# An antibody at the acidic loop of a Caulobacter DUF2188 protein

Our target was a DUF2188 domain-containing protein from Caulobacter, or possibly one domain of it.

Target sequence: MPCFVFVAPSGDGWIVRGDFDDGPLEFATGVRAEQAARDLCHRLSDAGEPVVLEIRLRNGERAGRFLFPAYLAEPTMPVALRA

The binder was an antibody Fv, with heavy (HC) and light (LC) chains each numbered sequentially.

Starting design: VH: EVQLVESGGGLIQPGGSLRLSCVVSGFAVDLRGISWIRQAPGKGLEWVSVIHVNGDTLYADSVKGRFTISRDSSQNTLYLQMNSLRAEDTAVYYCARLNPKGSAWGQGTLVTVSS VL: DIQMTQSPSPLSASVGDRVTITCQASQDISDYLNWYQQKPGKAPKLLIHDATTLQAGVPSRFSGSGSGTDFTFTISSLQPEDIATYYCQQDYSSTVTFGGGTKVEIK

The site centered on an acidic target loop containing Asp19, Phe20, Asp21 and Asp22. Flanking it were strands carrying Arg17, Leu25 and Glu26, and a helix carrying Leu40, Arg43 and Leu44. Every structure and binding effect here was inferred by computation, not observed. Each variant was compared with the parent sequence, meaning the best design up to that point.

## The flanking strands and helix

We began with LC S94T. The serine lay against target Glu26 and hydrogen-bonded to it through its backbone. The calculation strongly disfavored this variant, which had no reliable pose. Threonine adds only a methyl group, so branching beside the backbone may have fitted poorly here.

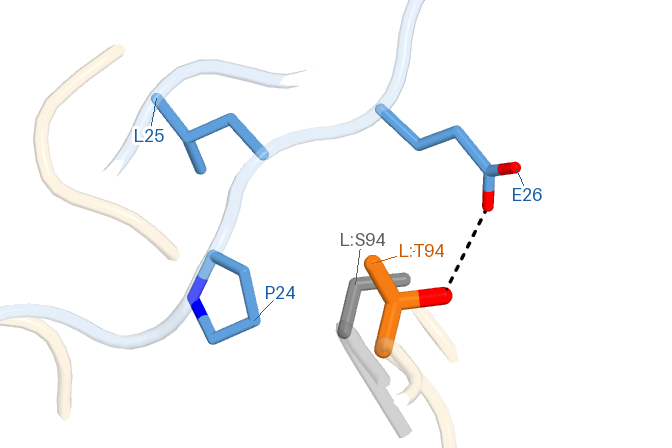
LC S94T near target Pro24, Leu25 and Glu26, with the old side chain gray, the new one orange and target residues blue. Each close-up shows one of several predicted models, with close polar atoms joined by dashes; the text counts only contacts that most of the models share.

Next came HC N54D, HC R97L and LC D91E together. HC Asn54 had touched target Leu25, HC Arg97 had formed a salt bridge with Asp21, and the LC Asp91 backbone had bonded to Arg17. The combination was predicted to weaken binding greatly, and no dependable complex emerged. Making the binder more negative beside an acidic loop was a plausible cause, though no edit was isolated.

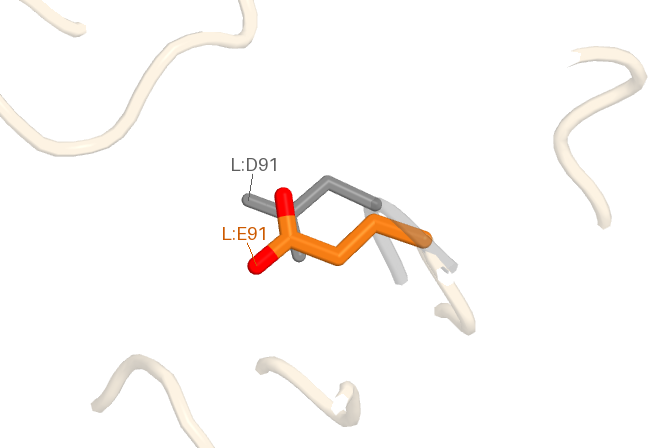
LC D91E, with no target residue close enough to be drawn.

HC R32H replaced an arginine that packed against target Asp21 and paired with its charge. The edit was predicted to be neutral. Histidine kept the packing without the salt bridge, suggesting that this ion pair was dispensable.

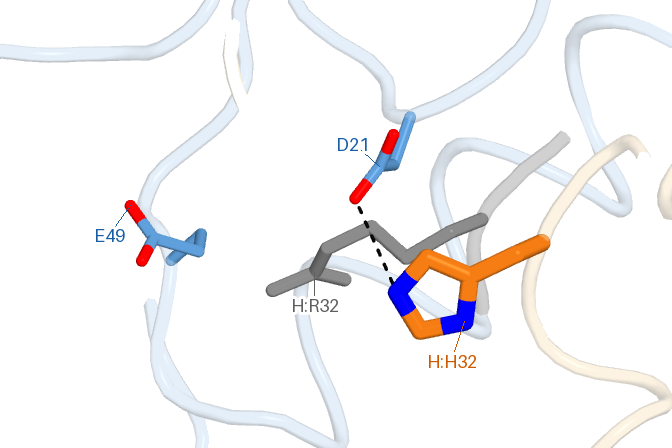
HC R32H with target Asp21 and Glu49.

HC L31A shortened a leucine resting on target Arg43. It underperformed badly in silico, leaving the pose uncertain. Alanine probably could not reach the nonpolar stem of that arginine.

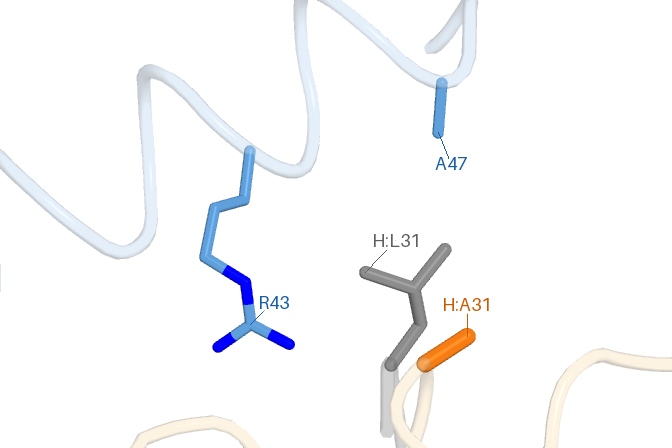
HC L31A, overlaid on the parent's pose, with target Arg43 and Ala47.

## The acidic loop

HC P100R changed a CDR-H3 proline that had no stable contact with the target. This variant was predicted to strengthen binding greatly and became the parent sequence. The arginine formed a salt bridge with target Asp19, and the pose shifted. HC Leu31 reached target Leu44, while HC Arg32 and Gly33 moved from Asp21 to Phe20. Pairing with the aspartate likely helped, although removing proline may also have freed the backbone.

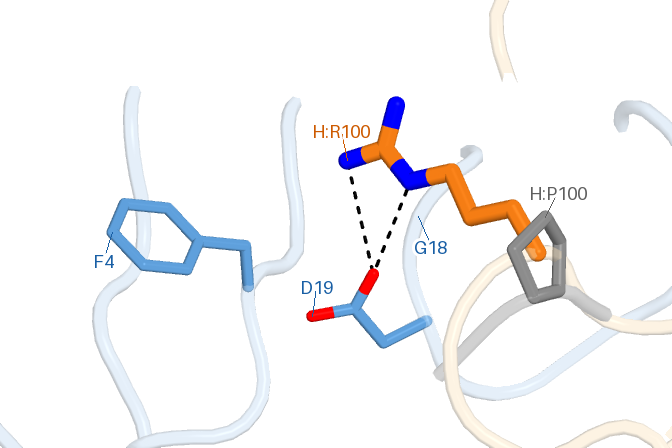
HC P100R with target Phe4, Gly18 and Asp19, the old binder overlaid on the new pose.

HC L98T altered a leucine packed against target Asp22. The calculation showed no real preference. Threonine hydrogen-bonded to Asp22, but HC Ser35 lost its own bond there, so one polar contact may simply have replaced another.

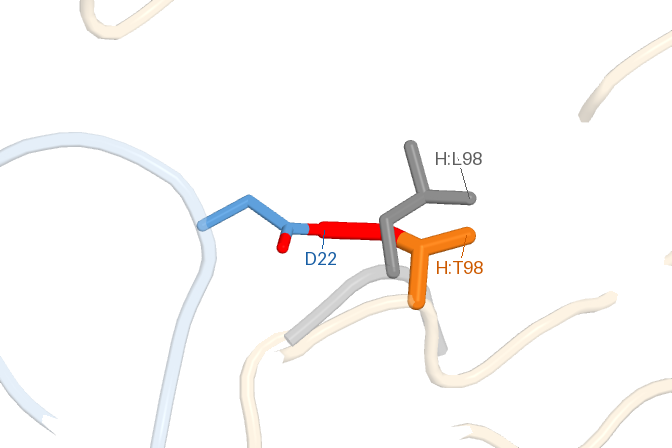
HC L98T with target Asp22.

In HC V50K, the outgoing valine had only grazed target Asp21 and Asp22. The predicted effect was neutral. Lysine formed a salt bridge with Asp22, while the HC Ser35 bond to Asp22 and the HC Asn54 contact with Leu25 disappeared. Those losses may have offset the new ion pair.

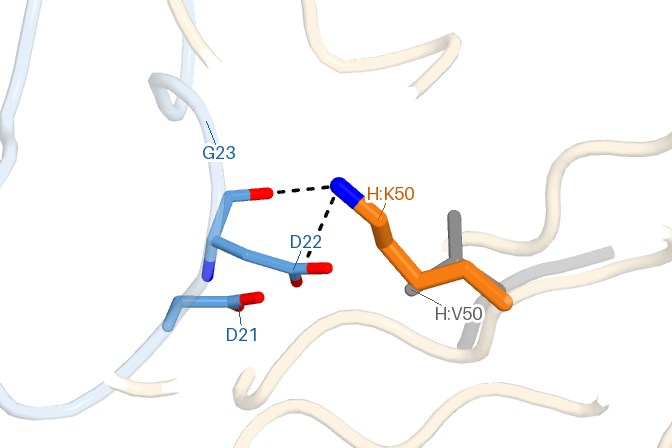
HC V50K with target Asp21, Asp22 and Gly23.

HC R32K revisited an arginine that now lay on target Phe20 and paired with Glu49. The variant matched the parent sequence in silico. The pose shifted, with lysine pairing with Asp21 and HC Leu31 leaving Leu44. The two arrangements appeared comparably acceptable.

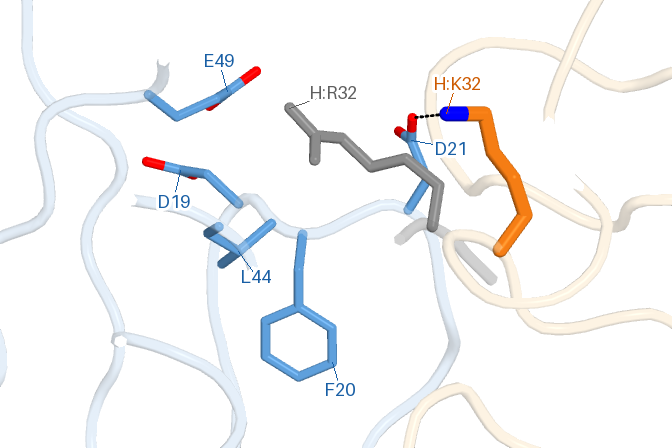
HC R32K with target Asp19, Phe20, Asp21, Leu44 and Glu49.

## The loop's edges and CDR3 contacts

LC S94R replaced a serine that, in this parent, bonded to the backbone of target Pro24. The calculation favored the edit, and it was carried forward. Arginine retained that bond and added packing against Pro24 and Glu26. Unlike threonine, it is long and unbranched near the backbone, which probably let it spread over this surface.

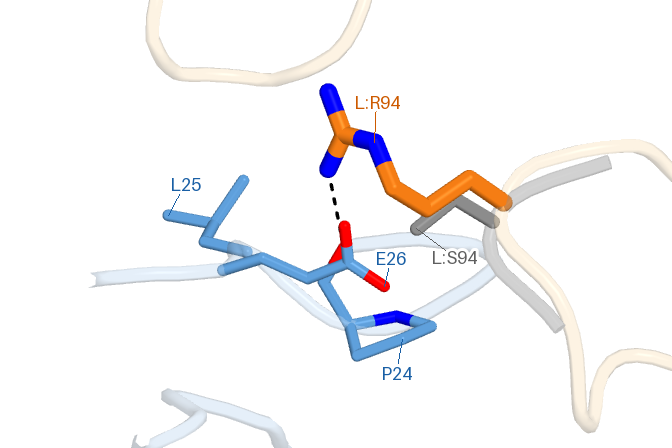
LC S94R with target Pro24, Leu25 and Glu26.

HC S103A involved a serine with no persistent target contact. It was predicted to be neutral. Alanine made no stable contact either, consistent with a position outside the interface.

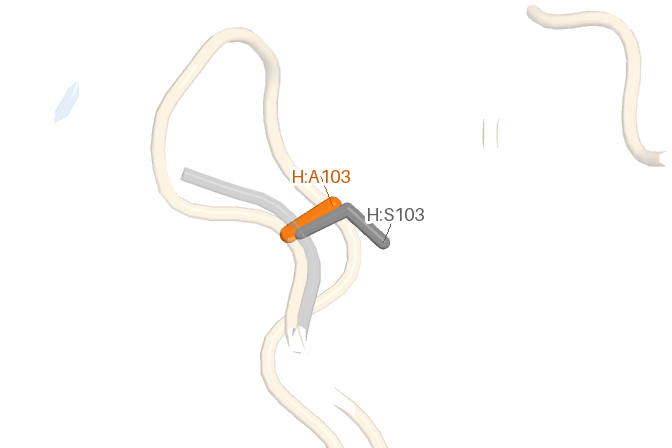
HC S103A, with no target residue near enough to be shown.

Another variant combined HC L98T, LC T52S and LC V96Y. HC Leu98 had packed on target Asp22 and bonded to it through its backbone, LC Val96 had brushed Asp22, and LC Thr52 had no steady partner. The set was predicted to be deleterious. Threonine bonded to Asp22 and tyrosine packed against it, while HC Val53 lost Leu40 and LC Arg94 lost its packing on Glu26. Crowding around Asp22 was one possible explanation.

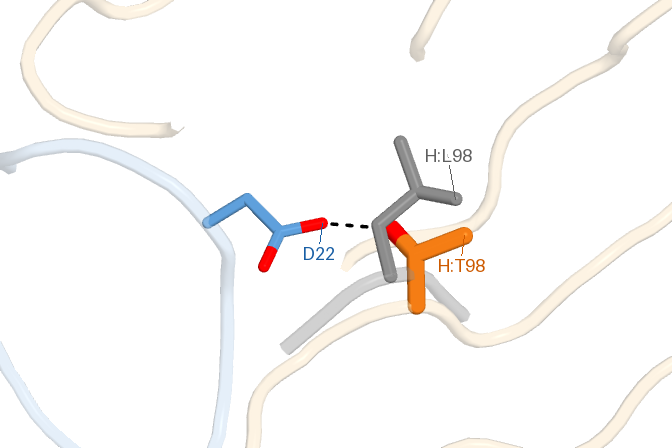
HC L98T, from the combined variant, with target Asp22.

We then saw HC H52T, LC Y92E and LC V96K together. HC His52 had bonded to target Asp21 and packed on Asp21 and Leu25, the LC Tyr92 backbone had bonded to Arg17, and LC Val96 had skimmed Asp22. This variant underperformed by a wide margin in silico. Threonine scarcely reached the target, glutamate kept the backbone bond, and lysine sat near the positive Arg17. Lost packing and charge repulsion could both have contributed.

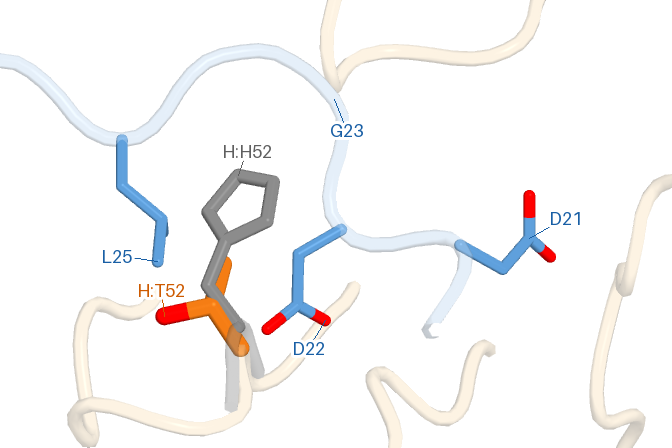
HC H52T with target Asp21, Asp22, Gly23 and Leu25.

HC L31I, LC Y32R and LC R94Y changed the residues lying, respectively, on target Arg43 and Leu44, on Arg17, and on Pro24 and Glu26. Together they were strongly disfavored by the calculation, with no trustworthy pose. An arginine facing Arg17 might have been repelled, but either of the other edits could also have spoiled the fit.

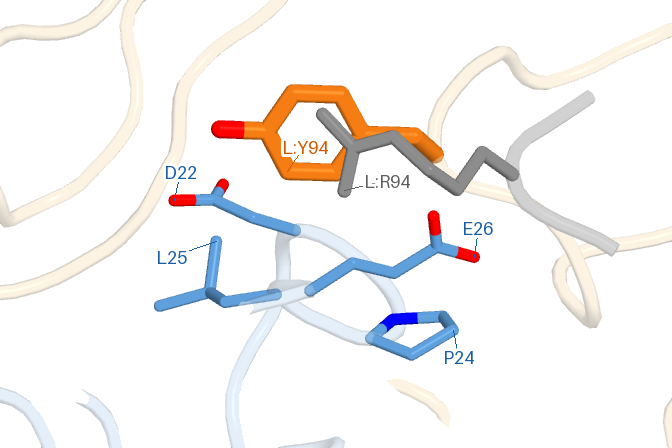
LC R94Y with target Asp22, Pro24, Leu25 and Glu26.

HC L31N, HC N99L and LC R94V touched the same helix and Pro24 contacts, along with an asparagine that bonded to the target's Asp19 backbone and contacted Asp21 and Asp22. Binding was predicted to weaken sharply, and the pose was unresolved. Leucine cannot supply asparagine's side-chain hydrogen bonds, and valine branches like threonine, but these possible causes could not be separated.

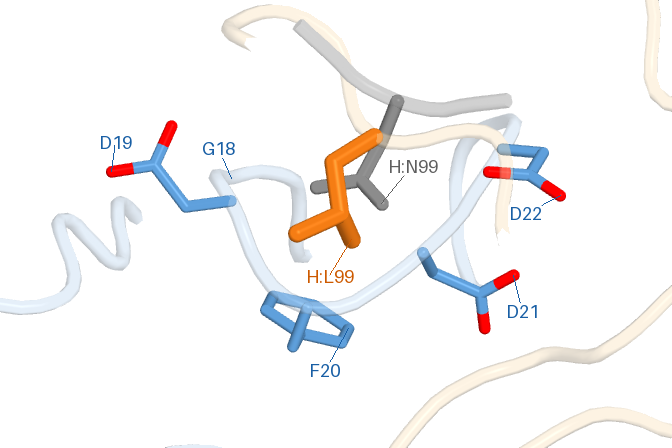
HC N99L, overlaid on the parent's pose, with target Gly18 through Asp22.

HC K101L, LC D91G and LC Y92A replaced a lysine touching target Met1 and the residues whose backbones bonded to Arg17. The variant performed like the parent sequence in silico. Leucine packed on Met1, Cys3 and Asp19, and the backbone bonds survived. Such bonds need no particular side chain, which may explain the tolerance.

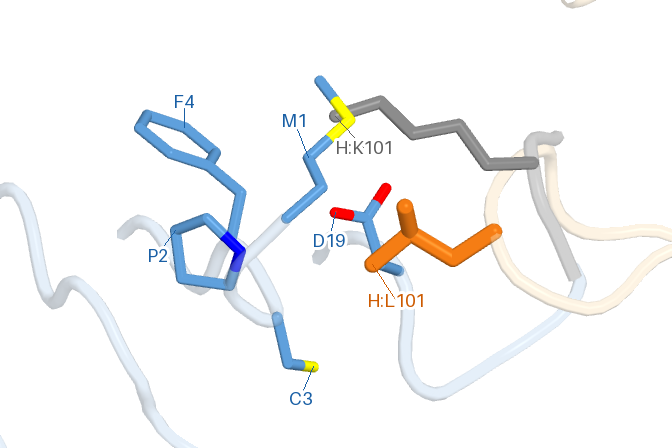
HC K101L with target Met1, Pro2, Cys3, Phe4 and Asp19.

## Around Asp22 and Gly23

LC V96Y, on its own, enlarged the valine at the fringe of target Asp22. It was predicted to be strongly deleterious. Tyrosine packed against Asp22, and the contacts alone did not explain the drop. In these surroundings, the ring may have crowded a carboxylate that needed polar partners.

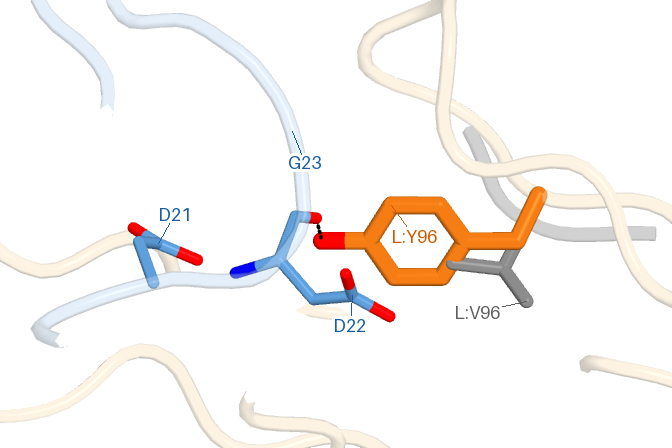
LC V96Y with target Asp21, Asp22 and Gly23.

HC L98T and LC V96Y were also combined with LC Q89Y. The leucine had packed on target Asp22, the valine had hardly touched it, and the glutamine had no lasting target contact. This variant outperformed the parent sequence in silico and replaced it. LC Tyr96 now lay on Gly23 and Pro24, while HC Thr98 and Ser35 both hydrogen-bonded to Asp22. LC Tyr89 made no steady target contact, but may have helped reposition the other ring. The predicted gain belonged to the combination.

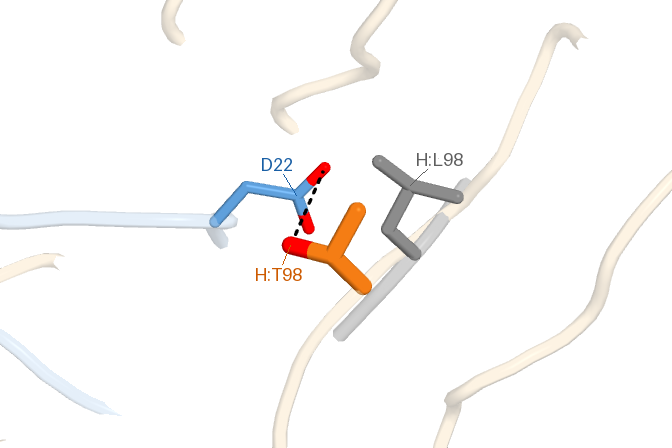
HC L98T, in the variant containing LC Q89Y and V96Y, with target Asp22.

## What the target wants

That variant was the best overall, carrying HC L98T and P100R with LC Q89Y, S94R and V96Y. It had a confidently modelled interface and far outperformed the starting design in silico.

Final design: VH: EVQLVESGGGLIQPGGSLRLSCVVSGFAVDLRGISWIRQAPGKGLEWVSVIHVNGDTLYADSVKGRFTISRDSSQNTLYLQMNSLRAEDTAVYYCARTNRKGSAWGQGTLVTVSS VL: DIQMTQSPSPLSASVGDRVTITCQASQDISDYLNWYQQKPGKAPKLLIHDATTLQAGVPSRFSGSGSGTDFTFTISSLQPEDIATYYCYQDYSRTYTFGGGTKVEIK

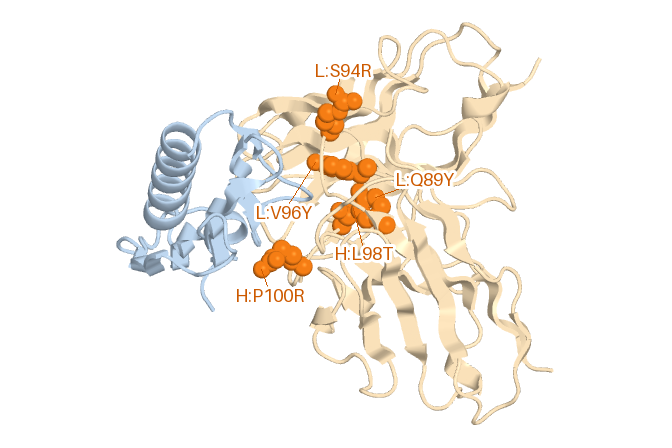
The whole final complex, with the target pale blue, the binder pale orange and side chains that differ from the start as orange spheres.

The predictions favored arginine at HC 100, facing target Asp19, and a long arginine at LC 94, beside Pro24 and Glu26. They favored keeping HC Leu31 against the helix at Arg43 and Leu44. The best model also retained HC Val53 on Phe20 and Leu40, HC His52 on Asp21 and Leu25, and LC Tyr32 on Arg17, although none was tested alone. Around Asp22, the preferred arrangement had hydroxyl groups at HC 35 and 98, with tyrosines at LC 89 and 96, adopted as a set.

The calculations argued against shrinking HC Leu31, branching near the backbone at LC 94, and introducing LC Tyr96 by itself. Positive charge facing Arg17 was suspect, though seen only in combinations. An extra salt bridge did not guarantee a predicted gain, and was best judged alongside the contacts it displaced.